Q: Which surface does this nanobody cover on its target, a Gilvimarinus antitoxin Xre/MbcA/ParS-like toxin-binding domain-containing protein?

Target: MNRAAENILTRWGISPSDQRLILGVPESENAYEEKGEYIIAIDDALKRLFENPKNIDQFMTMKNYNPPFCGLRPIDLLLSGDIRDFKKAWLAINAVARGHL

Starting nanobody: QVQLQESGGGLVQAGGSLRLSCAASGGTISTYDIGWFRQAPGKEREFVAASRGSGGSTYYADSVRGRFTISRDNAKNTVYLEMNSLKPEDTAVYYCAASYNNSIPPFDDDWYDFWGQGTQVTVSS

Folding the sequences together gives this model.
Amino acid sequence: MNRAAENILTRWGISPSDQRLILGVPESENAYEEKGEYIIAIDDALKRLFENPKNIDQFMTMKNYNPPFCGLRPIDLLLSGDIRDFKKAWLAINAVARGHL
Amino acid sequence: QVQLQESGGGLVQAGGSLRLSCAASGGTISTYDIGWFRQAPGKEREFVAASRGSGGSTYYADSVRGRFTISRDNAKNTVYLEMNSLKPEDTAVYYCAASYNNSIPPFDDDWYDFWGQGTQVTVSS
Repeated sequence: MNRAAENILTRWGISPSDQRLILGVPESENAYEEKGEYIIAIDDALKRLFENPKNIDQFMTMKNYNPPFCGLRPIDLLLSGDIRDFKKAWLAINAVARGHL
Repeated sequence: QVQLQESGGGLVQAGGSLRLSCAASGGTISTYDIGWFRQAPGKEREFVAASRGSGGSTYYADSVRGRFTISRDNAKNTVYLEMNSLKPEDTAVYYCAASYNNSIPPFDDDWYDFWGQGTQVTVSS
């Protein structure tokens, strides 16, 4: 299930150790699967937002000054491992990708 | 998706001034880095100026530094390019562009996702 999410994180350039911090361990947690679903949804929104593959692949690791990122890399928000931060990141990116409402 | 519309172009004599406007809709300009680029016939598109959405930093190509000024009016959701001391080599179609990824290299047009249609500036001798 979350092999797709791990592949996305690898494409974004996220180290295996940071991938574990972001997703946690797969043993039994619905949280692991739910976090993976957010990663997939974020990647989908990035592909709708950007035409340039460099932006699609690098956005999450480049500083962004808009809320909720506030001068950090968007991936730094996900390093907490807290599903609420995943939702914040997805909502912000998806809102811009949808062209707003 | 943000949409951009340039205006303010026209014909001006060398030494003259123009102010270009880049009006945004479907998004708030403070969310985006904004750049101005230009393309003369038979030449590659080149960087002119950029304004960060956060912190107010501005950047200029060496060929326009000291003559052009980029500014923002958030209330009007508009970015301006004030062009002074115009030269015939400034003749081009001027484009504004926006990036939600707001830590990009400002001079690299590959990083800008949204583009206006352009406005013609012609500087006669």

A: It covers helices and loops around target Leu49 to Asn66, plus a helix near the C-terminus, mainly using CDR3. Numbering is sequential along each chain. All structures and binding outcomes here are computed, not measured.

Q: What do the nanobody replacements Ser54Asn, Tyr100Leu, Asn102Leu and Ser103Ala do? Ser54 in CDR2 touches target Tyr65. In CDR3, Tyr100 meets target Leu49, Phe59, Asn66 and Val96, while Asn102 and Ser103 hydrogen-bond to the target backbone.

A: Predicted binding is far weaker, with no reliable pose. Losing a ring and polar groups together may be responsible.

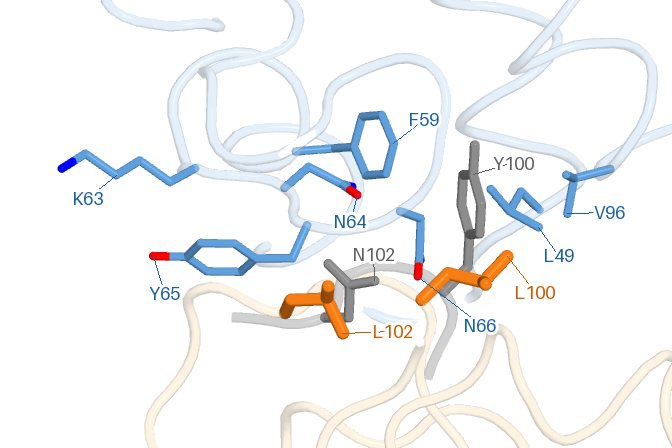
Tyr100Leu and Asn102Leu near target Phe59, Tyr65 and Val96, with old side chains gray, new ones orange and target residues blue. Here and below, any dashes link polar atoms that lie close in one sampled model; the text goes by what most predictions agree on, which may be fewer bonds.

Q: What about Asn102Gln with Trp111Pro? Asn102 bonds to target Tyr65's backbone, and Trp111 in CDR3 lies against target Lys54, Asn55, Gln58 and Met62.

A: Computed binding drops sharply, and placement is uncertain. Proline lacks tryptophan's broad surface and backbone NH, though glutamine could also contribute.

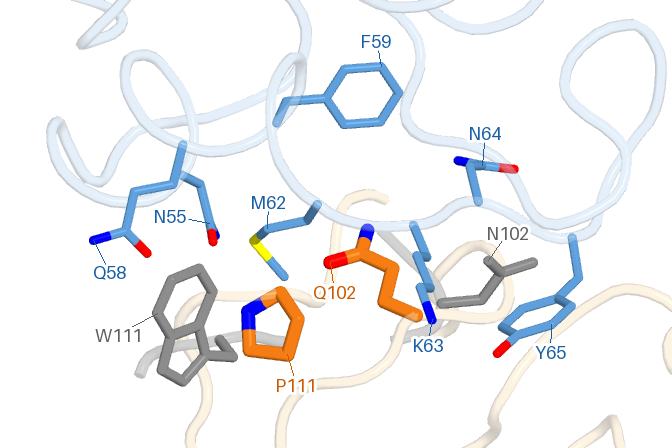
Trp111Pro and Asn102Gln near target Asn55, Met62 and Tyr65.

Q: And Tyr100Met, Asn102Tyr, Ser103Gln and Trp111Tyr? These CDR3 positions touch target Phe59, Tyr65, Lys63 and Met62, respectively.

A: They are predicted to impair binding severely. No dependable pose emerges, perhaps because so much of the contact surface is reshaped.

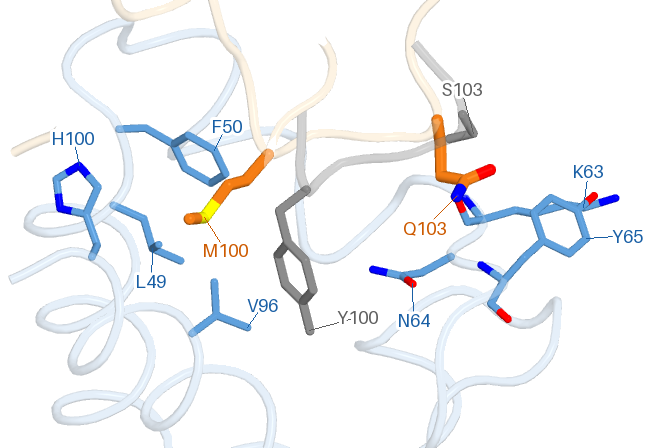
Tyr100Met and Ser103Gln near target Leu49, Lys63 and Val96.

Q: How do Thr31Tyr and Ser54Met fare? Thr31 in CDR1 touches target Asn66, bonding through its backbone, and Ser54 touches target Tyr65.

A: Predicted binding is stronger, making this the baseline. Tyr31 keeps the bond and reaches target Leu101, while Met54 adds target Asn66. Larger side chains plausibly cover more of the rim, although nanobody Phe114 loosens from target Leu49.

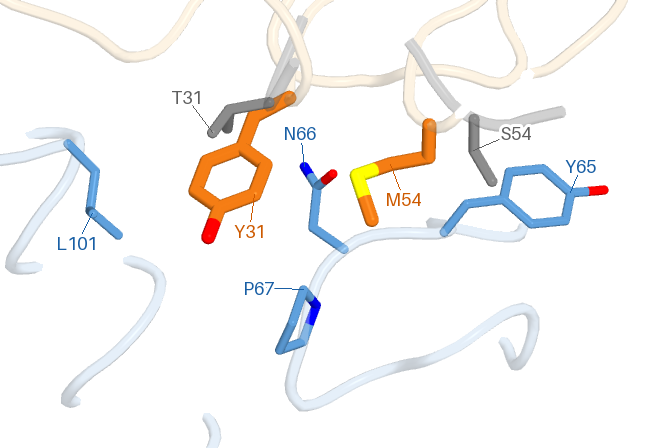
Thr31Tyr and Ser54Met near target Tyr65, Asn66 and Leu101.

Q: What of Ser103Gly and Ile104Glu? Ser103 bonds to target Lys63's backbone, and Ile104 grazes target Asn55 and Met62.

A: They are expected to hurt considerably. Gly103 bonds to target Lys63 through its backbone, Glu104 rests on target Met62, and nanobody Asp108 pairs with target Lys54. Added flexibility or a charge beside methionine may outweigh the gains.

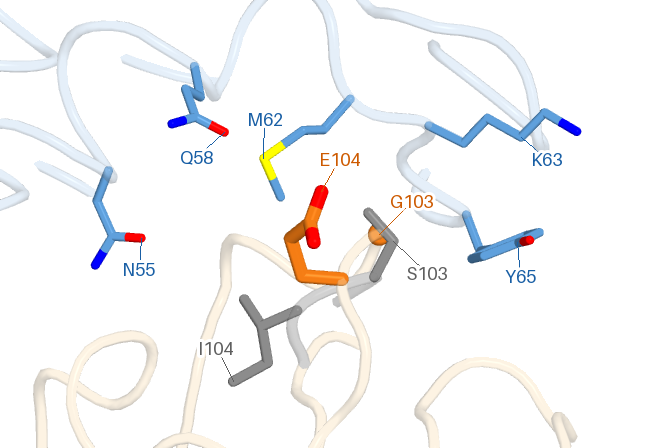
Ser103Gly and Ile104Glu near target Met62 and Lys63.

Q: What happens with Tyr31Lys, Tyr100Phe, Ser103Gly and Asp113Leu? The first three touch target Asn66, Phe59 and Lys63, respectively; Asp113 in CDR3 bonds to target Glu51, Asn52 and Asn55.

A: Computed binding falls steeply, without a trustworthy pose. Leucine cannot make aspartate's side-chain hydrogen bonds, one of several possible causes.

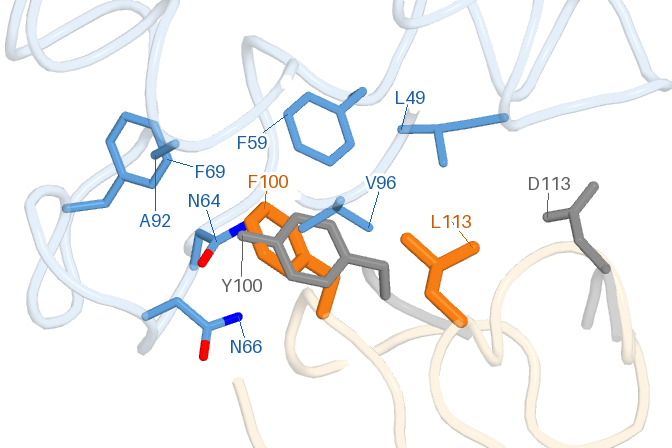
Tyr100Phe and Asp113Leu near target Leu49, Phe59 and Val96.

Q: And Gly27Glu, Tyr31Ser, Tyr100Asn and Asp110Pro? Gly27 and Tyr31 lie by target Leu101, Tyr100 meets target Phe59 and Val96, and Asp110's backbone bonds to target Asn52.

A: Predicted binding is much weaker, and the pose is unresolved. Small polar residues probably cover hydrophobic surface poorly, and proline restricts the backbone.

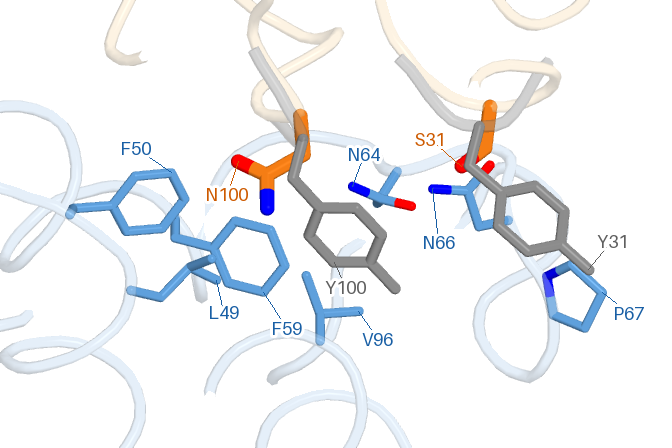
Tyr100Asn and Tyr31Ser, laid onto the baseline's pose, near target Phe59, Asn66 and Val96.

Q: What about Tyr32Phe with Ser103Pro? Tyr32 in CDR1 bonds to target Leu101's backbone, and Ser103 to target Lys63's.

A: The pair is expected to hurt badly, leaving no convincing pose. Each replacement removes a hydroxyl, and proline may also distort CDR3.

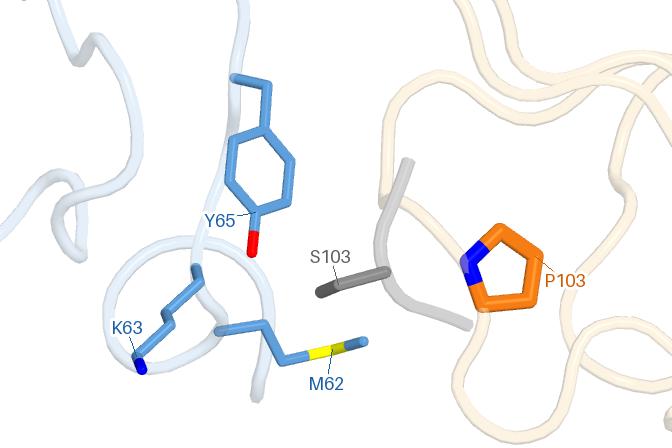
Ser103Pro near target Met62, Lys63 and Tyr65.

Q: And Tyr31Phe with Tyr100Phe? Tyr31 touches target Asn66 and Leu101; Tyr100 touches target Phe59 and Val96.

A: Computed binding goes down a long way. Phe31 loses target Leu101, but Phe100 keeps its neighbors. At least one hydroxyl seems to matter, though the contacts do not show why.

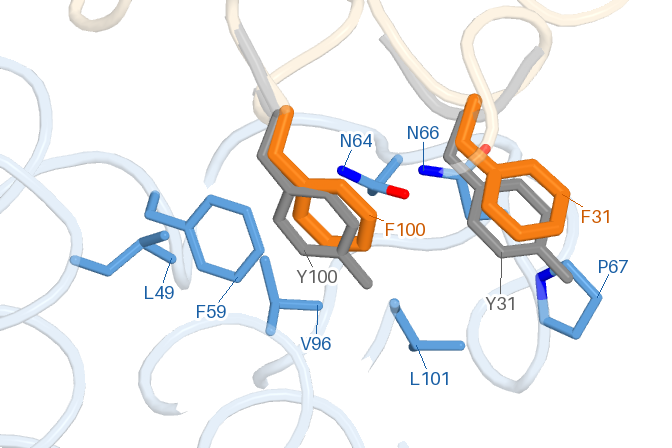
Tyr100Phe and Tyr31Phe near target Phe59, Asn66 and Leu101.

Q: What do Phe107Tyr and Phe114Ser do in CDR3? Phe107 has no lasting target contact, and Phe114 only brushes target Leu49.

A: They are predicted to improve binding, and both join the baseline. Neither new residue steadily touches the target, so contacts leave the gain unexplained.

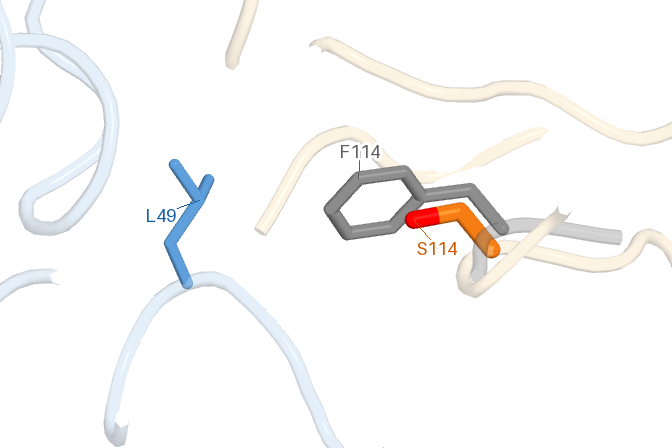
Phe114Ser near target Leu49.

Q: What about Gly26Asn, Tyr31Thr, Ser99Asn and Tyr100Asn? Gly26 and Tyr31 lie by target Leu101, Ser99 skims target Phe50 and Asn55, and Tyr100 meets target Leu49, Phe50, Phe59 and Val96.

A: Predicted binding is far weaker, with no settled placement. Removing both rings is a plausible cause.

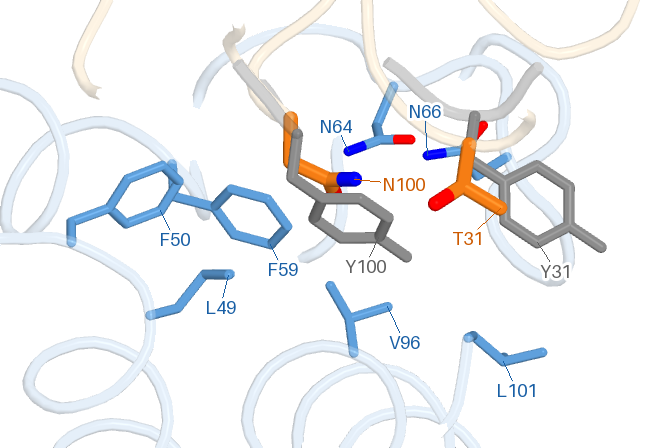
Tyr100Asn and Tyr31Thr near target Phe59, Val96 and Leu101.

Q: And Tyr100Trp, Asn102Met, Ser103Asp and Asp113His? Tyr100 occupies that hydrophobic patch, while the others hydrogen-bond to target residues including Tyr65, Lys63 and Asn55, respectively.

A: They are predicted to impair binding greatly. Trp100 shifts toward target Phe69, Ala92 and Ile93, and Asp103 bonds through its backbone. Met102 and His113 lack their predecessors' hydrogen bonds, and nanobody Asn101 loses its bond to target Asn55. Extra bulk apparently cannot replace this polar network.

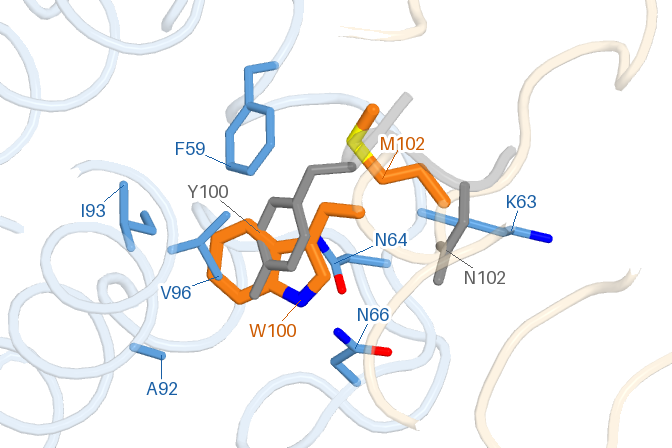
Tyr100Trp and Asn102Met near target Phe59, Ala92 and Ile93.

Q: How about Tyr32Asn, Met54Ser, Tyr100Phe and Ser103Gly? Tyr32 grazes target Val96 and Leu101, Met54 covers target Tyr65 and Asn66, Tyr100 sits against target Phe59, and Ser103 bonds to target Lys63.

A: Computed binding drops substantially. Phe100 retains most contacts, but Asn32 only skims target Asn66, Ser54 loses it, and Gly103 loses the bond. These losses may add up.

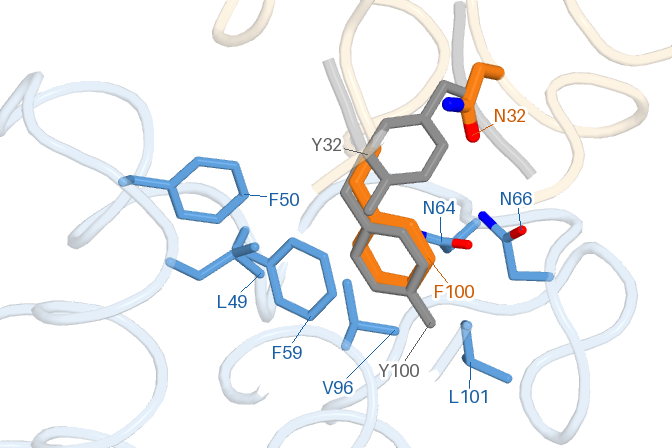
Tyr100Phe and Tyr32Asn near target Phe59, Asn66 and Leu101.

Q: What of Gly26Ser, Pro106Val, Asp113Glu and Ser114Lys? Gly26 brushes target Gly99 and Leu101, and Asp113 bonds to target Glu51, Asn52 and Asn55. Pro106 and Ser114 have no steady contacts.

A: They are expected to help, and all enter the baseline. Of these, only Glu113 steadily touches the target, keeping bonds to the Glu51 and Asn52 backbone despite Glu51's like charge, but losing Asn55. Nanobody Asp110 loses its salt bridge, while Tyr31 gains target Pro67 and Tyr32 bonds to target Leu101. Better CDR1 seating might explain the gain.

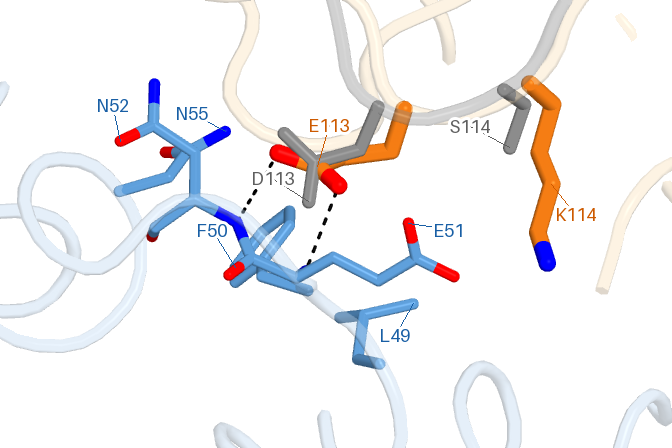
Asp113Glu and Ser114Lys near target Phe50, Glu51 and Asn52.

Q: And Asp110Glu with Glu113Asp? Asp110's backbone bonds to target Asn52; Glu113 touches target Phe50 and bonds to the following backbone.

A: Predicted binding is about the same, so the baseline stays. Glu110 forms a salt bridge with target Lys54, and Asp113 regains target Asn55. Such bonds may add little when competing with water.

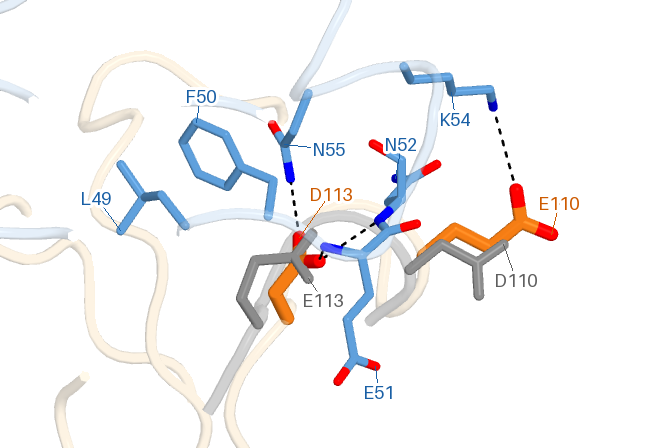
Glu113Asp and Asp110Glu near target Asn52, Lys54 and Asn55.

Q: What about Tyr31Phe with Ile104Val? Tyr31 touches target Asn66, Pro67 and Leu101, and Ile104 grazes target Met62.

A: Computed binding is essentially unchanged, and neither is kept. Phe31 loses only target Pro67, and Val104 rests on target Met62. This suggests that Tyr100's hydroxyl mattered more in the earlier double phenylalanine variant, although the backgrounds differ.

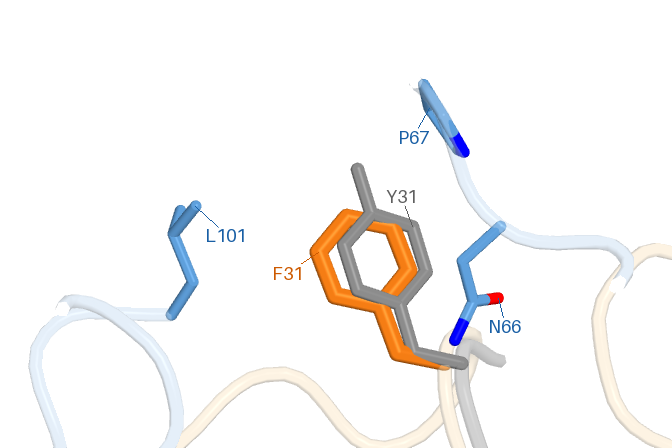
Tyr31Phe near target Asn66, Pro67 and Leu101.

Q: Which design is best overall?

A: The one carrying Gly26Ser, Thr31Tyr, Ser54Met, Pro106Val, Phe107Tyr, Asp113Glu and Phe114Lys. Its modelled interface is confident, and predicted binding is far stronger than at the start.

Final nanobody: QVQLQESGGGLVQAGGSLRLSCAASSGTISYYDIGWFRQAPGKEREFVAASRGMGGSTYYADSVRGRFTISRDNAKNTVYLEMNSLKPEDTAVYYCAASYNNSIPVYDDDWYEKWGQGTQVTVSS

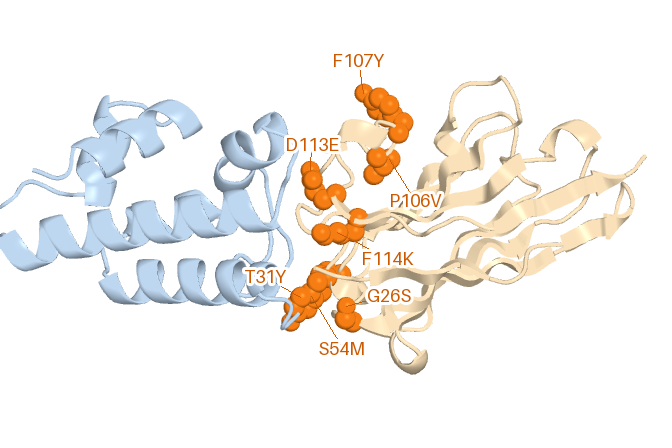
The final complex, with the target pale blue, the nanobody pale orange and side chains that differ from the start as orange spheres.

Q: What does this target want from a binder?

A: The predictions favor keeping the CDR3 core: Tyr100 against target Leu49, Phe59 and Val96, Trp111 against target Lys54, Asn55, Gln58 and Met62, and small polar Asn101, Asn102 and Ser103 for hydrogen bonds. At the rim, they favor an aromatic residue at nanobody position 31, tyrosine at 32, methionine at 54 and either acid at 113.

They argue against replacing Tyr100, Asn102, Ser103 or Trp111, even conservatively, and against proline at 103, 110 or 111. Every variant doing so has much weaker predicted binding, but replacements always come in groups, so individual contributions remain inferences.